Scientist: The target is a BON domain-containing protein from Rhizobiaceae: MLFPVLSNGVLTPDLGSTEATIACVLAYTYGLEECRIDVSVRDDHVLLSGTAPSCEAIEMAIGIAADLSPRRVVSDIEIVAPTAA

The starting antibody Fv is: VH: QVQLVQSGAEVKKPGASVKVSCKASGYISKYVEIHWVRQAPGQGLEWMGYIQFYRDLTNYHQNFKDRVTMTRDTSISTAYMELSRLRSDDTAVYYCARIDQALGSGLKMDPWGQGTTVTVSS VL: DIVMSQSPSSLSASVGDRVTITCKSSQSITDSKTGKNYLAWYQQKPGKSPKLLIYWASKLQSGVPDRFSGSGSGTDFTLTISSLQPEDFATYYCQQYYSGDTFGQGTKLEIK

The two are predicted to dock like this:
């Protein structure tokens, strides 16, 4: 998704708004309850960092970020065994 | 271990096109990016661009955007790079390299293919 | 493009030496929010494809000997080989991936 340029200048994409939206969706997504994922949105990528219990959880997080931003998704998420269920 | 196996060496005349393939052993997930990097004889590495499998999205370096096309076929785990209007200074070894975001490993390129030598005779 | 400048362009050293190779970027490749350093180091031997050594400036790739280490932030980065081995004679490249992808020109490490 691209943000257009308005008026006599450039309307730069709201990096903080996209960041908050992705973080919110990750926080409320069923299946990601054991994840701790930080979201950082930059001009040409979204960085997902932190921990997740499995590769499947990482893939789900990447898919969510890719659905909510046209940017390249970069993952630096460590797989950590979940605590007691 | 995942391996990237590239198509064989090519000899082309100026003005022709070349299409290099890069096949991954096993399944490539849609979160894989395939990057293309070339190296002219005796020179350093030159990044050409990438294709994202999960969105079929490309990003080309400005120096190549008018002549390069990157495609992929997820059913056979294969990426392609086609370079048109070849010139003698396109003579190089062309490498593919993988970034797999689902492995949680950042933007590291690993593994690399073995390279494909393209020679453009003048 | 973010320009990556390596120093030196070539280096002669003996087995057992401590070697340092530097890489400077034309602008900061450290993310101010996360502190992540968007830099990788690669080794390439003649006739072979590049091999990843270090990513995120200081993280050692699996299977790479611990005599290799990386450090730095902002615009200045260093690859160190603590005790040079015969198999380490190669060309080394830094790569930024903060905005686009750019390689340094390479540093050739030769036996003295």
């Amino acid at each position: 998704m691209l943000f257009p340029v308005l008026s006599n200048g450039v309307l730069t994409p709201d990096l903080g708004s996209t960041e908050a939206t992705i973080a919110c969706v990750l926080a409320y997504t069923y299946g990601l309850e054991e994840c701790r994922i930080d979201v950082s949105v930059r001009d040409d990528h979204v960085l997902l960092s932190g921990t997740a219990p499995s590769c499947e959880a990482i893939e789900m997080a990447i898919g969510i970020a890719a659905d909510l931003s046209p940017r390249r998704v970069v993952s630096d998420i460590e797989i950590v065994a979940p605590t007691a269920a | 271990q995942v391996q990237l196996v590239q198509s064989g060496a090519e000899v082309k005349k100026p003005g022709a096109s070349v299409k290099v393939s890069c096949k991954a052993s096993g399944y490539i997930s849609k979160y894989v990016e395939i990057h293309w990097v070339r190296q002219a004889p005796g020179q350093g590495l030159e990044w050409m661009g990438y294709i994202q499998f999960y969105r079929d999205l490309t990003n080309y370096h400005q120096n190549f955007k008018d002549r390069v096309t990157m495609t992929r076929d997820t059913s056979i785990s294969t990426a392609y790079m086609e370079l048109s209007r070849l010139r003698s200074d396109d003579t190089a070894v062309y490498y593919c390299a993988r970034i797999d975001q689902a492995l949680g490993s950042g933007l590291k390129m690993d593994p690399w293919g073995q390279g494909t030598t393209v020679t453009v005779s003048s | 493009d973010i320009v990556m400048s390596q120093s030196p362009s070539s280096l002669s050293a003996s087995v057992g030496d401590r070697v340092t190779i530097t890489c400077k970027s034309s602008q900061s490749i450290t993310d101010s929010k996360t502190g992540k350093n968007y830099l990788a180091w690669y080794q390439q031997k003649p006739g072979k494809s590049p091999k990843l050594l270090i990513y995120w400036a200081s993280k050692l790739q699996s299977g790479v000997p611990d005599r290799f280490s990386g450090s730095g932030s902002g615009t200045d980065f260093t690859l160190t080989i603590s005790s040079l081995q015969p198999e380490d004679f190669a060309t080394y490249y830094c790569q930024q991936y903060y905005s686009g992808d750019t390689f340094g020109q390479g540093t050739k490490l030769e036996i003295k």

Where does it sit?

Colleague: Across target strands carrying Arg42, His45, Leu47, Val74 and Asp76, reaching helical Glu59 and loop residue Arg72. HC and LC mark the antibody's heavy and light chains, unmarked residues are the target's, and numbering is sequential along each chain. All structures and outcomes here are model predictions, so experiments might show otherwise.

Scientist: Is it correct that LC Tyr38Phe outperforms the starting design?

Colleague: Yes, predicted binding is far better, and this mutant becomes the incumbent, our best so far. The CDR-L1 ring gives up its hydrogen bond to His45 but still rests against it, and now meets Leu47 and Val74 too. That greasy patch probably prefers a ring without a hydroxyl.

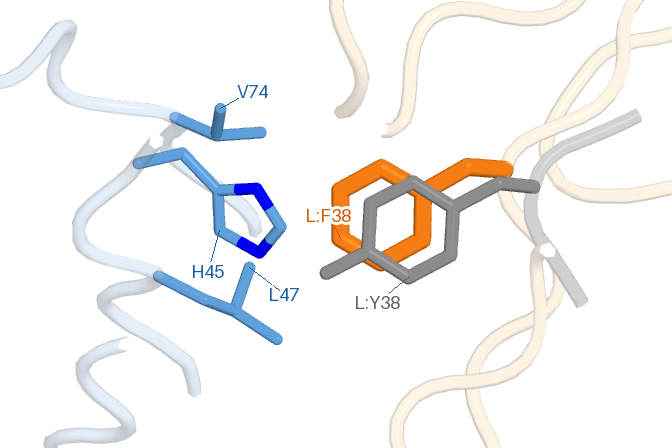
LC Tyr38Phe beside His45, Leu47 and Val74, with the old side chain gray, the new orange and target residues blue. Here and below, any dashes link polar atoms that lie close in one sampled model; the discussion ignores those that don't recur across predictions.

Scientist: Would you keep HC Tyr31Phe or drop it?

Colleague: Either way; predicted binding hardly shifts, so tyrosine stays. Both CDR-H1 rings lie against Glu59, Ile62 and Gly63, suggesting the hydroxyl adds little.

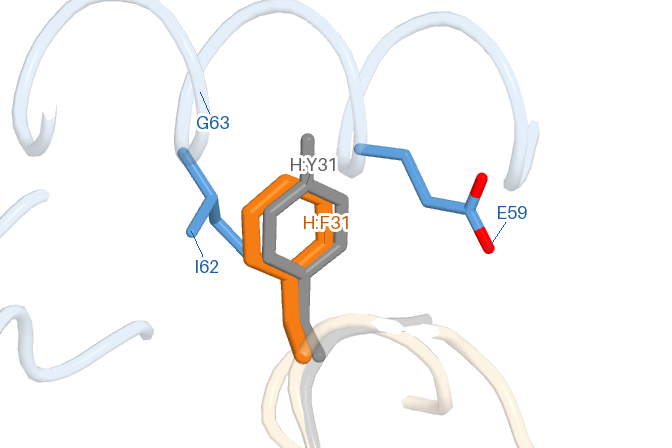
HC Tyr31Phe beside Glu59, Ile62 and Gly63.

Scientist: How does HC Tyr31Asn/LC Asp31Leu/LC Lys33Gln alter recognition?

Colleague: Predicted recognition worsens sharply. CDR-L1 loses two salt bridges, LC Asp31 to Arg42 and LC Lys33 to Glu19. HC Asn31 bonds to the Glu59 backbone but covers less helix. The lost charge pairs are plausible causes, though no replacement is isolated.

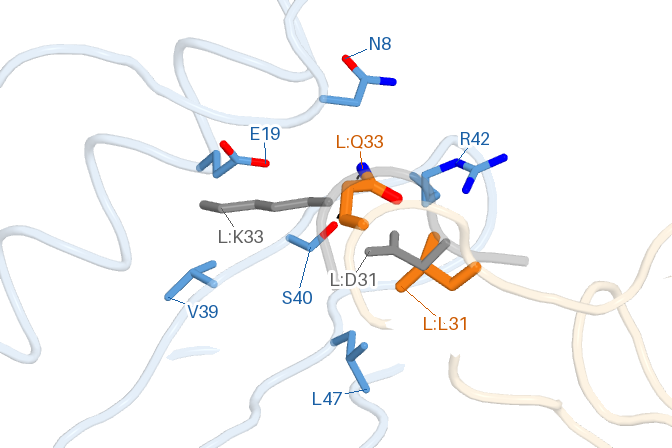
LC Asp31Leu/LC Lys33Gln near Glu19, Ser40, Arg42 and Leu47.

Scientist: Rate HC Asp56Asn: helps, hurts, or neutral?

Colleague: Neutral in the predictions, and not retained. This CDR-H2 position makes no lasting target contact, charged or uncharged.

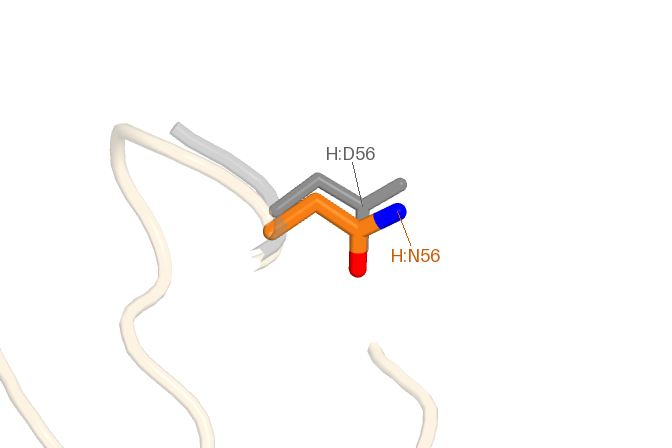
HC Asp56Asn, with no target residue close enough to draw.

Scientist: Does HC Ala102Ser outperform the incumbent?

Colleague: No, modelled binding is on par, so alanine stays. Either small CDR-H3 side chain nestles against Glu59, and the added hydroxyl finds no target partner in this mutant.

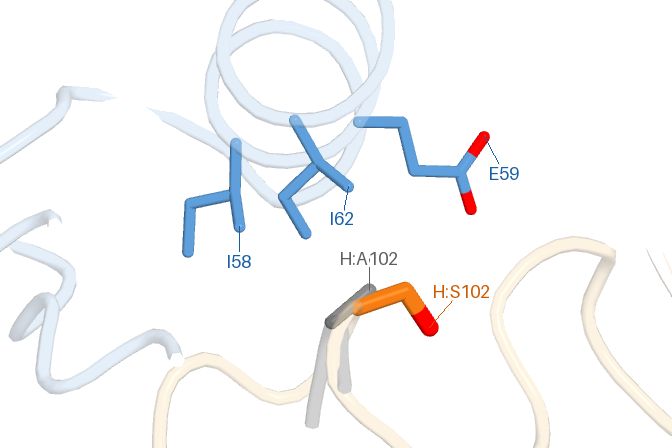
HC Ala102Ser near Ile58, Glu59 and Ile62.

Scientist: Would you keep HC Tyr54Trp?

Colleague: Expected binding is much the same, so the incumbent stands. The CDR-H2 tyrosine leans on Ala66, whereas tryptophan only grazes it. The larger ring buys no extra contact.

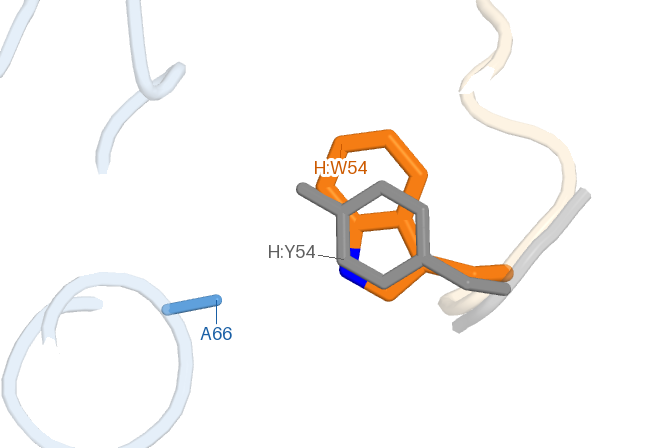
HC Tyr54Trp near Ala66.

Scientist: How does LC Lys59Arg affect recognition?

Colleague: Predicted recognition improves, making this the incumbent. In the previous incumbent, the CDR-L2 lysine scarcely reaches Asp76, while arginine forms a salt bridge. Its longer reach and broad charged tip probably suit that carboxylate.

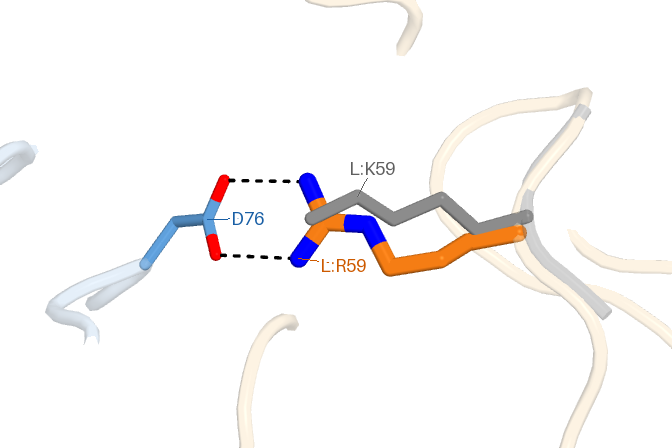
LC Lys59Arg beside Asp76.

Scientist: On this background, does HC Tyr31Phe help or hurt?

Colleague: It is again predicted neutral, and tyrosine remains. The ring keeps the same three helix contacts with or without its hydroxyl.

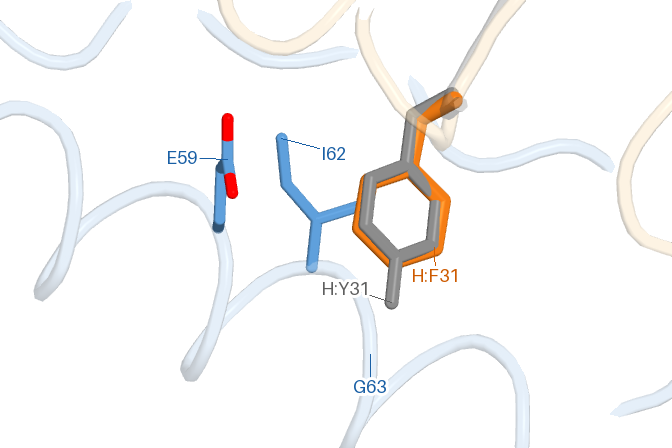
HC Tyr31Phe with Glu59, Ile62 and Gly63.

Scientist: Is it fair to say HC Ala102Ser/HC Ser105Leu/LC Tyr97Leu beats the incumbent?

Colleague: Yes, computed binding improves, and all three carry forward. In CDR-H3, HC Ser102 now hydrogen-bonds to Glu59, while HC Leu105 loses serine's bond to Asp76 and merely brushes Ser75. LC position 97, in CDR-L3, skims Arg72 before and after. Elsewhere, HC Lys30 gains a backbone bond to Glu59. Better engagement of that helix may contribute, but HC Ala102Ser alone is neutral, and the contacts don't single out a cause.

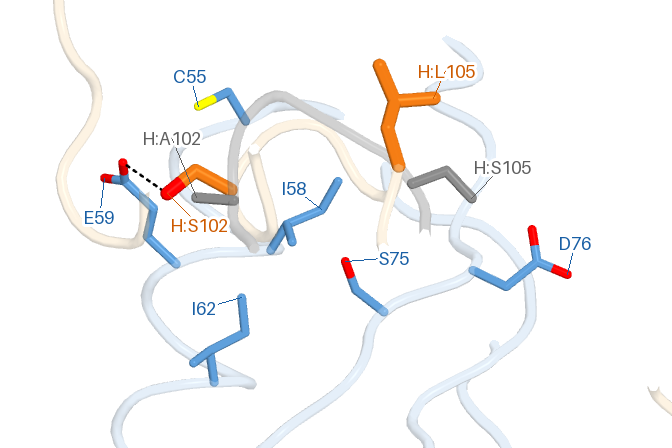
HC Ala102Ser/HC Ser105Leu near Glu59, Ser75 and Asp76.

Scientist: Keep or drop HC Tyr50Met/HC Gly104Leu/LC Ser32Glu?

Colleague: Drop it; predicted binding suffers. HC Met50 preserves the CDR-H2 contact with Arg72. HC Leu104 reaches Glu78 and Ile79 but loses glycine's backbone bond to Ile77, and LC Glu32 loses serine's bond to Arg42. Either missing hydrogen bond could matter.

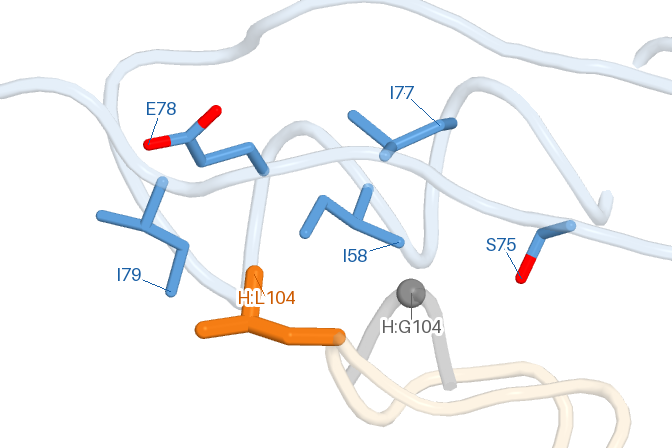
HC Gly104Leu near Ile77, Glu78 and Ile79.

Scientist: What does HC Gly104Ala/LC Ser99Gly/LC Gly100Tyr do to recognition?

Colleague: Modelled recognition worsens, so it is set aside. Even alanine at HC position 104 comes without the Ile77 backbone bond, hinting that this loop needs glycine's flexibility. However, LC Gly99 also loses a CDR-L3 hydrogen bond to Asp44, which LC Tyr100 only grazes, so the blame is uncertain.

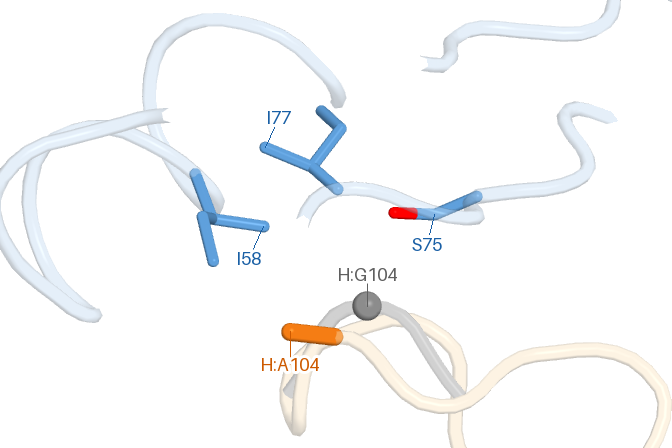
HC Gly104Ala near Ile58, Ser75 and Ile77.

Scientist: How would you rate LC Ser32Asp?

Colleague: Neutral by prediction, so serine stays. Its CDR-L1 hydrogen bond to Arg42 becomes a salt bridge. LC Asp31 already pairs with that arginine, so a second negative charge may add little.

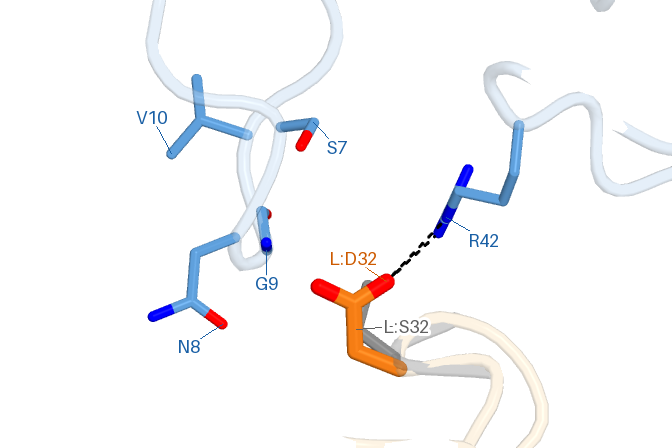
LC Ser32Asp near Arg42 and the stretch from Ser7 to Val10.

Scientist: Does HC Phe53Trp/HC Ser102Ala/HC Leu105Ser outperform the incumbent?

Colleague: No, predicted performance is level, and the incumbent holds. Neither ring at HC position 53 steadily contacts the target. HC Ala102 loses the Glu59 hydrogen bond, and HC Ser105 makes only glancing contact. Undoing both CDR-H3 replacements without evident cost points toward LC Leu97 in the earlier gain, though the added tryptophan clouds that inference.

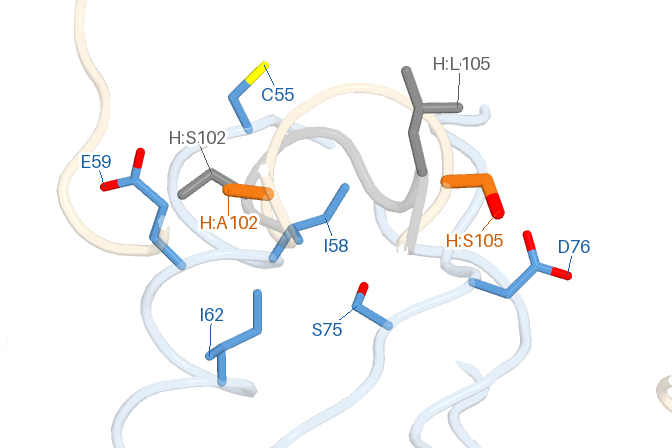
HC Ser102Ala/HC Leu105Ser near Glu59, Ser75 and Asp76.

Scientist: Would you keep LC Ser99Asp or drop it?

Colleague: Either way; expected binding holds steady, and serine remains. A hydrogen bond to Asp44 gives way to two neighbouring negative charges. That looks unfavorable, and the contacts don't clearly explain the tolerance.

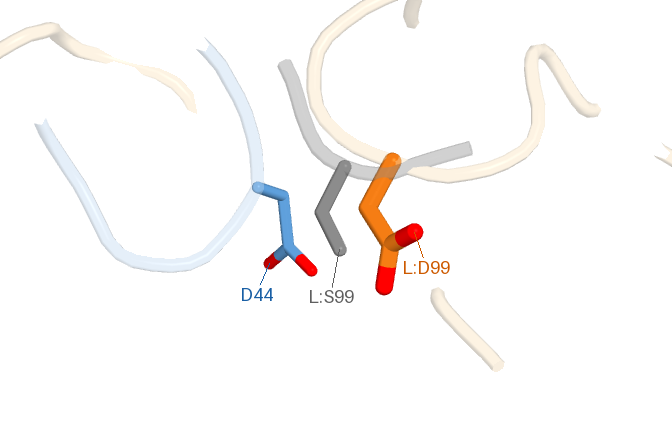
LC Ser99Asp beside Asp44.

Scientist: How does HC Lys30Arg alter recognition?

Colleague: Predicted recognition is essentially unchanged, so lysine stays. Both CDR-H1 residues touch Glu59 and hydrogen-bond to it through their own backbone, which this replacement preserves.

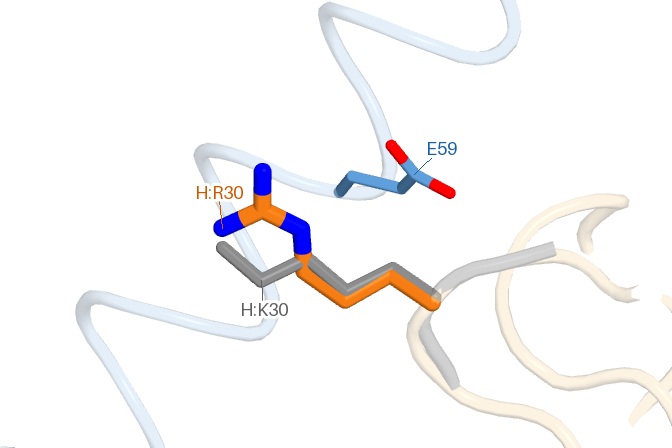
HC Lys30Arg beside Glu59.

Scientist: Rate HC His35Arg/HC Ser102Phe/LC Tyr98Lys: helps, hurts, or neutral?

Colleague: It hurts predicted binding and is dropped. HC Arg35 brings positive charge close to Arg72, and HC Phe102 cannot supply serine's bond to Glu59. LC Lys98 gains a salt bridge to Asp44 but abandons the packing and backbone bond with His45. Repulsion and lost contacts may together outweigh the new pair.

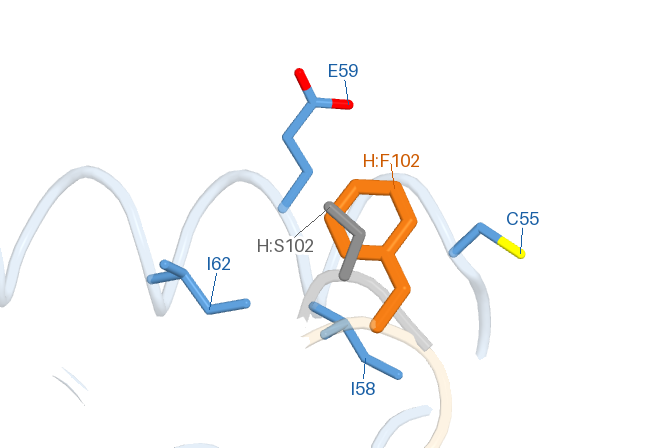
HC Ser102Phe near Cys55, Ile58, Glu59 and Ile62.

Scientist: Is it correct that LC Lys33Val/LC Thr34His/LC Trp56His beats the incumbent?

Colleague: No, computed binding is far worse. LC Val33 loses the Glu19 salt bridge and the bond to the Val39 backbone. LC His34 leaves Leu47 to bond with Asp38 and Ser49. In CDR-L2, LC Trp56 covers Leu47, Val74 and Asp76, whereas histidine just brushes Asp76. Uncovering the hydrophobic patch and losing a charge pair probably both contribute.

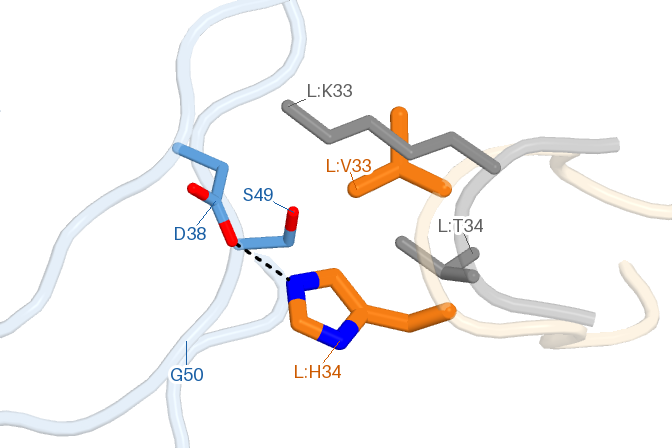
LC Lys33Val/LC Thr34His near Asp38, Ser49 and Gly50, with the old binder overlaid on the new pose.

Scientist: Which design is best overall?

Colleague: The one carrying HC Ala102Ser/HC Ser105Leu/LC Tyr38Phe/LC Lys59Arg/LC Tyr97Leu. It is predicted to bind far better than the start, with a confidently modelled interface: VH: QVQLVQSGAEVKKPGASVKVSCKASGYISKYVEIHWVRQAPGQGLEWMGYIQFYRDLTNYHQNFKDRVTMTRDTSISTAYMELSRLRSDDTAVYYCARIDQSLGLGLKMDPWGQGTTVTVSS VL: DIVMSQSPSSLSASVGDRVTITCKSSQSITDSKTGKNFLAWYQQKPGKSPKLLIYWASRLQSGVPDRFSGSGSGTDFTLTISSLQPEDFATYYCQQLYSGDTFGQGTKLEIK

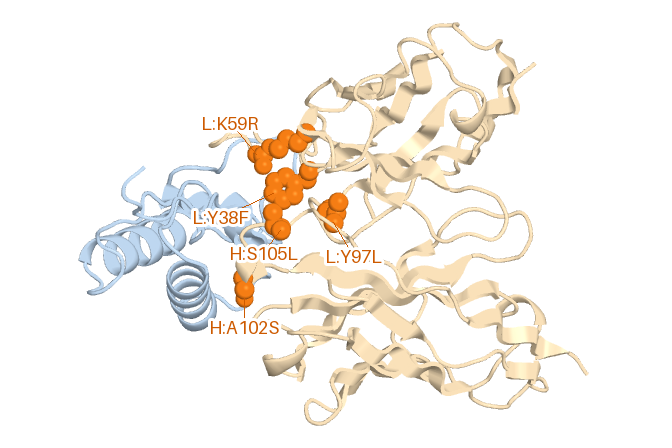
The final complex, with the target pale blue, the binder pale orange and side chains differing from the start as orange spheres.

Scientist: What does this target want from a binder?

Colleague: The predictions favor hydrophobic aromatic cover over Leu47 and Val74, from LC Phe38 and LC Trp56, surrounded by complementary charges: LC Arg59 and LC Lys36 at Asp76, LC Asp31 at Arg42, LC Lys33 at Glu19, and HC Glu33 at Arg72. Of these, only LC Phe38 and LC Arg59 have support from single replacements.

They also favor CDR-H3 backbone pairing with Ile77 and Ser75 through HC Gly104 and HC Gly106, a small residue at HC position 102, and rings at HC position 31 and LC position 98. Judging from the combined mutants, avoid stripping charges from CDR-L1, shrinking LC Trp56, adding bulk at HC positions 102 or 104, and placing positive charge beside Arg72.